Biochemist: The target is the sporulation protein YabP from Coprococcus, or possibly one domain of it: MAEAANKNKPHKLIIDNRNSMSMTGVTKVISIDTDLVLLVTEQGKLKITGKNMQASTLDLDKGILELTGNFNTMVYSGEKEGALSLKSLFK

The binder is a nanobody, numbered sequentially like the target rather than by an antibody scheme, and it starts as: QLQLVESGGGLVQAGGSMRLSCAASGSIRLFIMGWHRQAPGKQRELVAAIAVQDTDIDDSVKGRFTISRDNTKNTVYLQMNSLKVEDTAVYYCARGELRSGEDDYWGQGTQVTVSS

In silico complex, binder last:
Amino acid sequence: MAEAANKNKPHKLIIDNRNSMSMTGVTKVISIDTDLVLLVTEQGKLKITGKNMQASTLDLDKGILELTGNFNTMVYSGEKEGALSLKSLFK
Amino acid sequence: QLQLVESGGGLVQAGGSMRLSCAASGSIRLFIMGWHRQAPGKQRELVAAIAVQDTDIDDSVKGRFTISRDNTKNTVYLQMNSLKVEDTAVYYCARGELRSGEDDYWGQGTQVTVSS
């Protein structure tokens, strides 16, 4: 069995009442701020906007992230295989 | 206000090594951090970046430079090996700000001069 970092784990995102969010298949956390969260998942880069957002659980070994807050948008971009250029994240 | 202070620059002969440090006045654990450089007459360019668990190194220095962080000290490092004269530049530490309309946080820079 290959020992590659990409394990093809499923990515799920569950939102309850737009104030609680749980995710699996999170491979990188780029930044978590109160109004902007940027992640890499097994299904690509995920940008979340909202208010008063904060991580209630973060376990990157298991690929688990749980957030609380008031969630507005959840936008996926980029290729599914997590091709991320960190260069583009600086202005 | 977050403050970033670079140190460790100076004069080094080609082929030598140098480690830069960037001390932050606040937590960096959940943020993207980067080292940039600006040579005379050139635009500032990303050299290396580090997210929570991943790094990205510019192709021009891959194999020679590495980036790391110590979250308990709120410090980011750039290890530079096999230095060349073309690595001469002011090196800047940055913490990325993803909010629209907000600037990234930048340090004052530290000069690295590589002599032949």

What is the site like?

Structural biologist: It combines strands and loops from the target's Thr27 to Leu60 with a partly helical tail, Leu84 to Lys91. Every structure and binding effect we discuss is computed, not measured. Each trial builds on the best design so far, the reference, and is compared with it.

Biochemist: The first trial puts threonine in place of Asp56, in the binder's CDR2. How does it fare?

Structural biologist: It is disfavored by the calculation. Neither it nor the starting design can be placed reliably on the target, so contacts offer no explanation.

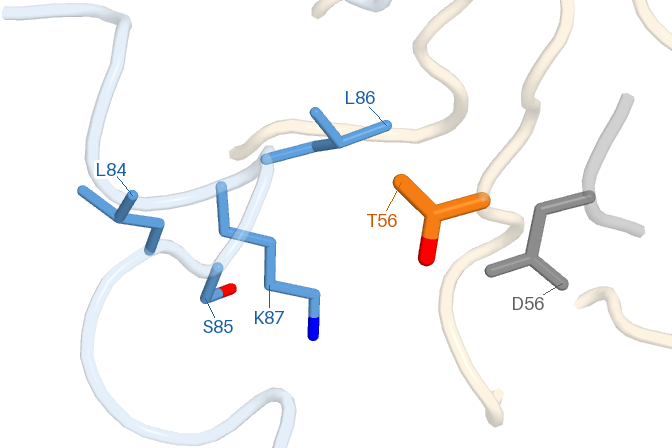
Threonine (orange) in place of the binder's Asp56 (gray), with target residues Leu84 to Lys87 in blue. Dashes in these pictures mark polar contacts in a single prediction; only those that persist from model to model count as bonds in the text.

Biochemist: What about leucine in place of Val52 in CDR2, with tyrosine in place of Arg99 in CDR3?

Structural biologist: The calculation disfavors the pair. The binder's position remains uncertain, and neither change can be blamed individually.

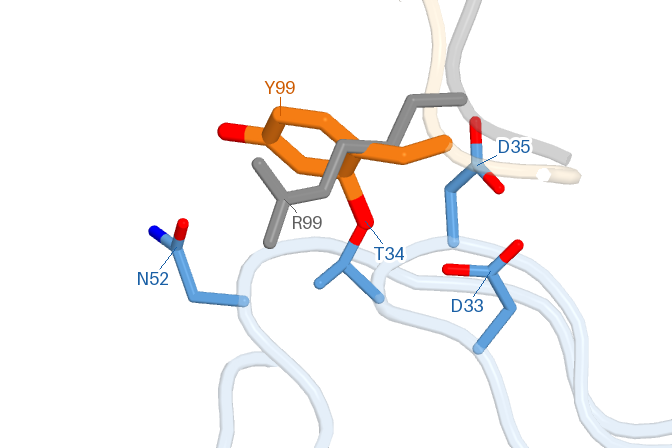
Tyrosine in place of Arg99, the old binder overlaid on the new pose, with target Asp33, Thr34 and Asp35.

Biochemist: And serine in place of Asp54 in CDR2, with tryptophan in place of Leu98 in CDR3?

Structural biologist: That combination is disfavored too, again without a dependable structure to interpret. The starting design remains the reference.

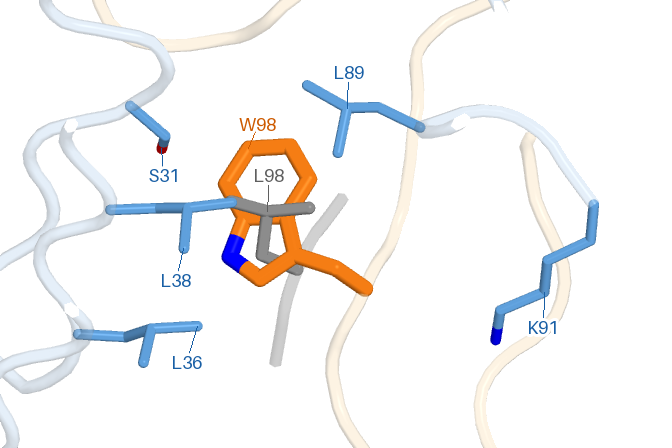
Tryptophan in place of Leu98, with target Ser31, Leu36, Leu38 and Leu89.

Biochemist: What does methionine in place of Asp54 do?

Structural biologist: It is favored by the calculation and enters the reference. The binder now has a well-defined position, with Met54 against the target's Ile30, Leu84 and Leu86. A flexible, nonpolar side chain probably suits this greasy patch, where aspartate would shed water with no charged partner to compensate.

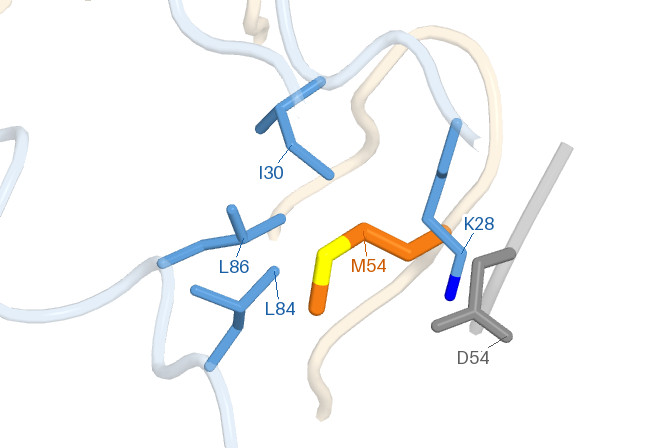
Methionine in place of Asp54, with target Lys28, Ile30, Leu84 and Leu86.

Biochemist: Staying in CDR2, how about phenylalanine in place of Ala51?

Structural biologist: The calculation strongly disfavors it. Ala51 nestles against the target's Ile30 and Leu86, and with phenylalanine the binder loses its reliable placement. The likely problem is space: even a hydrophobic surface may leave room for little more than a methyl group.

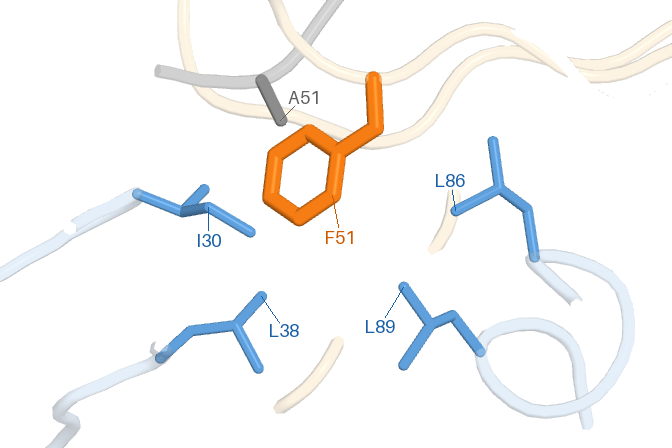
Phenylalanine in place of Ala51, with target Ile30, Leu38, Leu86 and Leu89.

Biochemist: In CDR3, what comes of asparagine in place of Arg95?

Structural biologist: That change is disfavored. Arg95 forms a salt bridge with the target's Asp33 in this reference, whereas the asparagine variant has no trustworthy orientation. A shorter, neutral side chain presumably cannot supply the same attraction, and arginine stays.

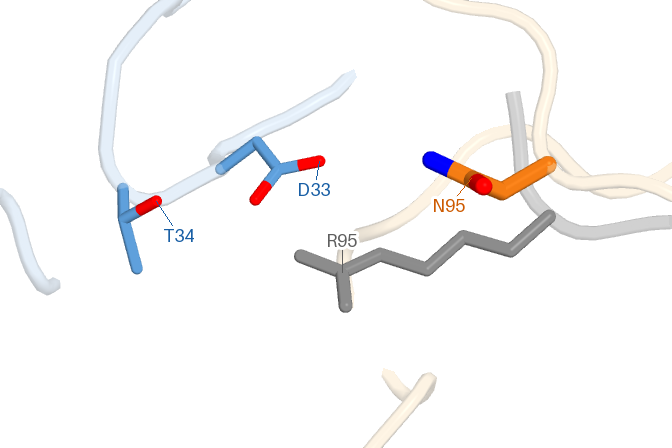
Asparagine in place of Arg95, with target Asp33 and Thr34.

Biochemist: And tyrosine in place of Ser100, further along that loop?

Structural biologist: It is disfavored by the calculation. Neither residue touches the target consistently. Elsewhere, the binder's Glu97, Glu102 and Asp104 gain hydrogen bonds to target Lys91, but its Ala49 leaves target Phe90 and its Arg95 loses the bridge to Asp33. The rearrangement may cost more than it returns.

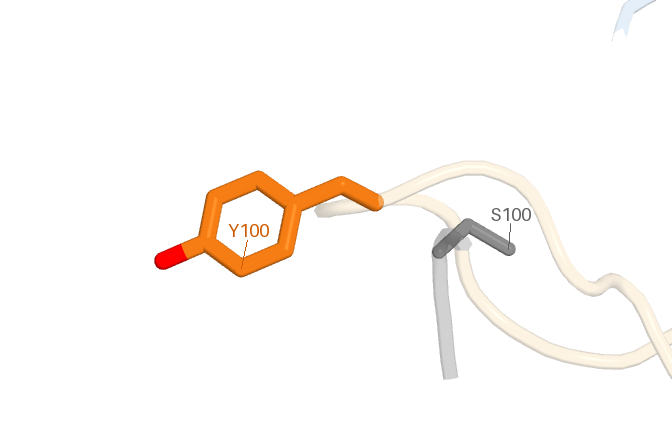
Tyrosine in place of Ser100, with no target residue near enough to draw.

Biochemist: Back in CDR2, what about tyrosine in place of Asp56?

Structural biologist: The calculation has no real preference, so aspartate stays. Asp56 hydrogen-bonds to the target's Ser85 and the backbone of Leu86, and rests against Leu86. Tyrosine trades those bonds for packing against both Leu86 and Lys87, while the binder's Gln53 loses contacts with target Val29 and Leu60. Gains and losses seem to cancel.

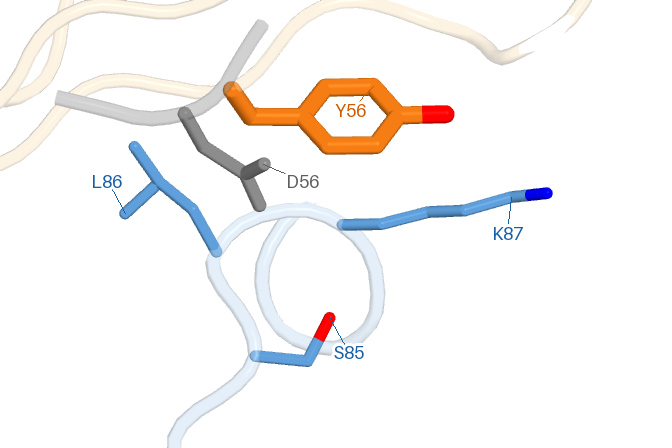
Tyrosine in place of Asp56, with target Ser85, Leu86 and Lys87.

Biochemist: How does tryptophan in place of Asp103, in CDR3, turn out?

Structural biologist: This change is favored and carried forward. Asp103 has no consistent partner, but tryptophan lies against the target's Phe90, plausibly a good match of aromatic surfaces. Phe90 also gains the binder's Leu98 while losing its His36, Leu46 and Ala49. Binder Glu102 forms a salt bridge with target Lys91, and the backbone of binder Leu30 bonds to target Ser31, so the benefit may extend beyond the ring.

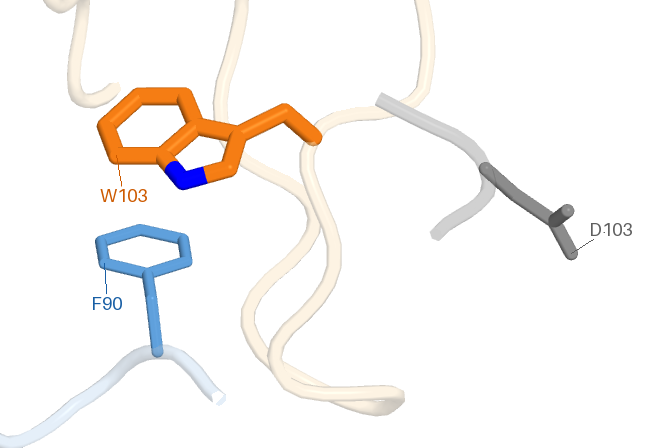
Tryptophan in place of Asp103, the old binder overlaid on the new pose, with target Phe90.

Biochemist: What happens with arginine in place of Gln53, in CDR2?

Structural biologist: It is heavily disfavored. Gln53 lies against the target's Lys28 and Leu60, and hydrogen-bonds to the Val29 backbone through both its own backbone and its side chain. With arginine the complex becomes uncertain. Extra length, or positive charge beside Lys28, could be responsible.

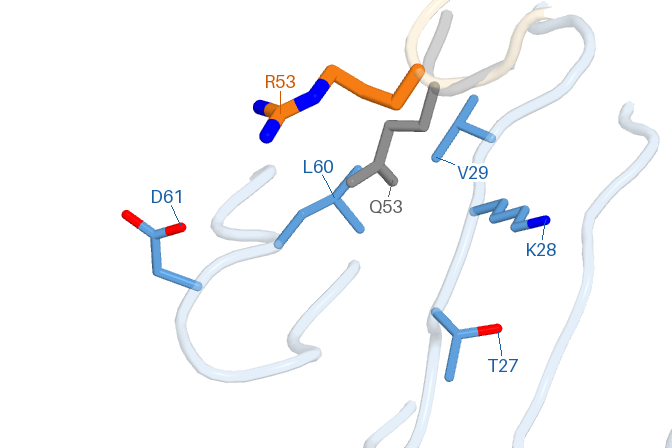
Arginine in place of Gln53, with target Lys28, Val29 and Leu60.

Biochemist: And in CDR1, histidine in place of Phe31?

Structural biologist: The calculation favors it, and His31 joins the reference. Phenylalanine simply leans on the target's Asp33; histidine keeps that contact and adds a hydrogen bond. A ring that can donate to a carboxylate appears to be the better neighbor.

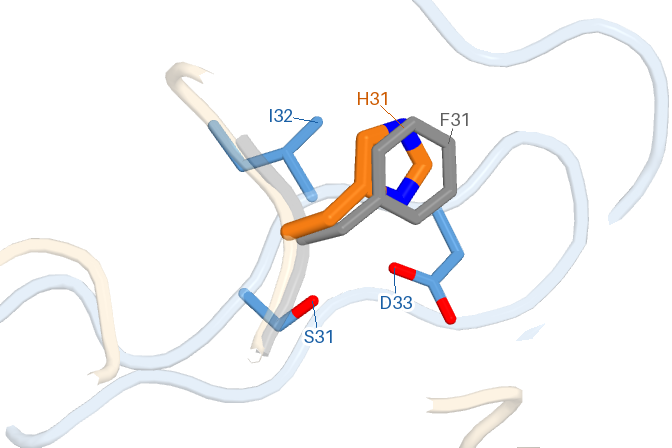
Histidine in place of Phe31, with target Ser31, Ile32 and Asp33.

Biochemist: What about arginine in place of Glu97 together with serine in place of Arg99, both in CDR3?

Structural biologist: Together they are favored, and both are kept. Glu97 sits near the target's Asp33 and Asp35, negative beside negative, whereas Arg97 makes a salt bridge with Asp35. Ser99 replaces Arg99's bridge to Asp35 with a hydrogen bond and touches target Leu36. Relief of repulsion is a reasonable explanation, but the trial doesn't separate the two changes.

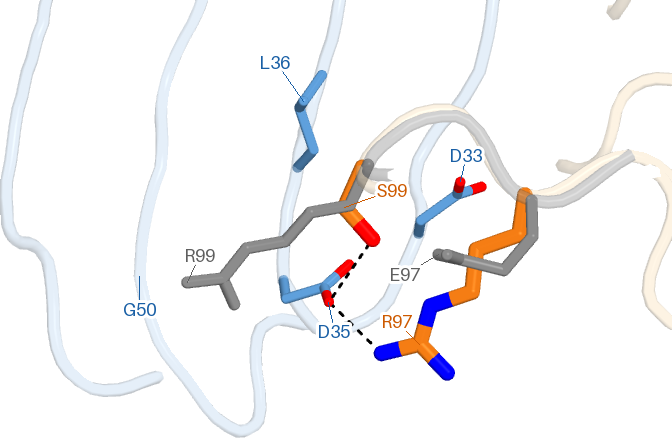
Arginine in place of Glu97 and serine in place of Arg99, with target Asp33, Asp35 and Leu36.

Biochemist: How does tyrosine in place of Gln53 compare?

Structural biologist: The calculation disfavors it by a wide margin. Tyrosine still reaches the target's Leu60 but gives up Lys28 and both hydrogen bonds to Val29, and the binder's Val52 stops packing against target Ile30. The bulky ring seems to disturb the fit along this strand.

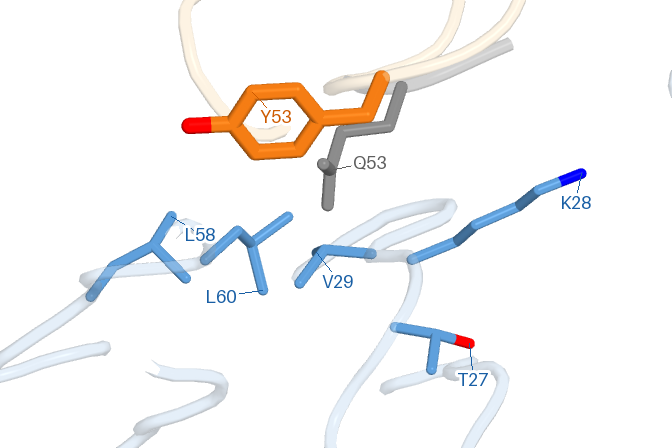
Tyrosine in place of Gln53, with target Lys28, Val29, Leu58 and Leu60.

Biochemist: And phenylalanine in place of Asp56?

Structural biologist: It is neither favored nor disfavored, so the reference stands. Aspartate's hydrogen bonds to the target's Ser85 and the backbone of Leu86 and Lys87 give way to ring packing against the latter two. As with tyrosine, a broad surface may repay the lost bonds. The smaller threonine perhaps cannot, though that trial involves a different reference.

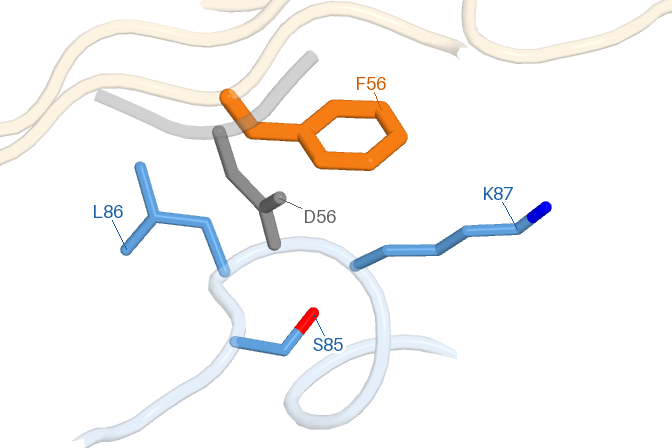
Phenylalanine in place of Asp56, with target Ser85, Leu86 and Lys87.

Biochemist: What of glutamate in place of Gln53?

Structural biologist: Glutamate is disfavored by the calculation. Of glutamine's target partners it keeps only Leu60, and the binder's Val52 loses both its backbone bond and its packing with target Ile30. Glutamate has nearly the same shape but lacks the amide's hydrogen-bond donor, which suggests that shape alone is insufficient.

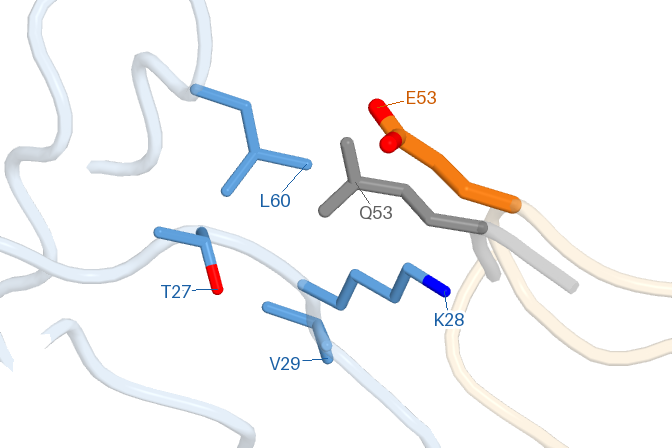
Glutamate in place of Gln53, with target Lys28, Val29 and Leu60.

Biochemist: And glycine in place of Gln53?

Structural biologist: That is strongly disfavored. Glycine only grazes the target's Lys28, and the Val29 bonds vanish. Binder Val52 again lets go of target Ile30, and binder Leu30 loses its bond to target Ser31. Glutamine's side chain apparently helps hold the surrounding backbone in position.

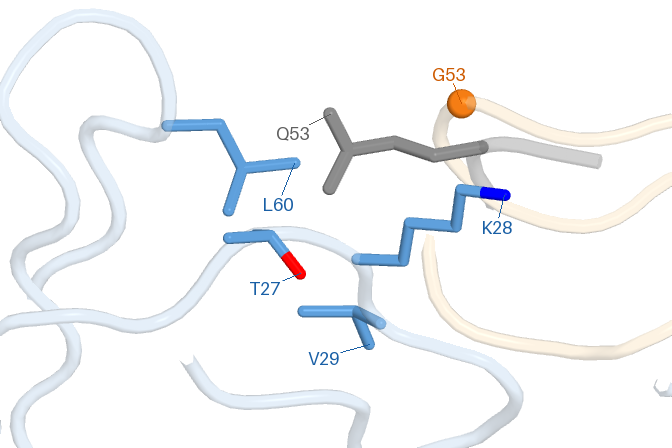
Glycine in place of Gln53, with target Lys28, Val29 and Leu60.

Biochemist: In CDR3, what does aspartate in place of Ser99 do?

Structural biologist: The calculation sharply disfavors it. Contact with the target's Leu36 survives, but serine's hydrogen bond to Asp35 is replaced by two negative charges close together, which probably repel.

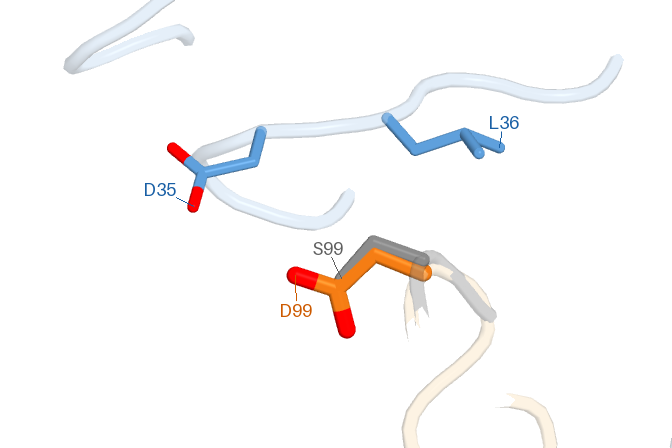
Aspartate in place of Ser99, with target Asp35 and Leu36.

Biochemist: Which design comes out best overall?

Structural biologist: The one carrying His31, Met54, Arg97, Ser99 and Trp103. The calculation strongly favors it over the start, and its interface is confidently predicted. Its sequence is: QLQLVESGGGLVQAGGSMRLSCAASGSIRLHIMGWHRQAPGKQRELVAAIAVQMTDIDDSVKGRFTISRDNTKNTVYLQMNSLKVEDTAVYYCARGRLSSGEWDYWGQGTQVTVSS

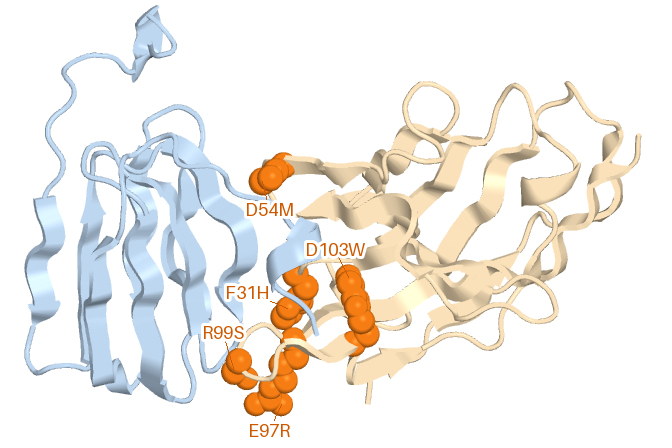
The whole final complex, target pale blue and binder pale orange, with side chains that differ from the start as orange spheres.

Biochemist: So what does this target want from a binder?

Structural biologist: The predictions favor a CDR2 whose Val52 and Gln53 pair backbone to backbone with the target's Ile30 and Val29, with glutamine preferred over every replacement tried. Beside them, a small Ala51 and a flexible, nonpolar Met54 cover the patch around target Ile30 and Leu86. Binder position 56 accepts either a hydrogen-bonding aspartate or an aromatic ring.

Facing the target's Asp33 and Asp35, they favor hydrogen-bond donors and positive charge: His31, Arg97 and Ser99, with Arg95 retained. At the target's tail, the binder's hydrophobic Leu98 and Trp103 meet Phe90, while its acidic Asp58 and Glu102 pair with Lys87 and Lys91.

On these predictions, the things to avoid in the binder are bulk at position 51, loss of the glutamine at 53, and negative charge facing either the hydrophobic patch or the target's two aspartates.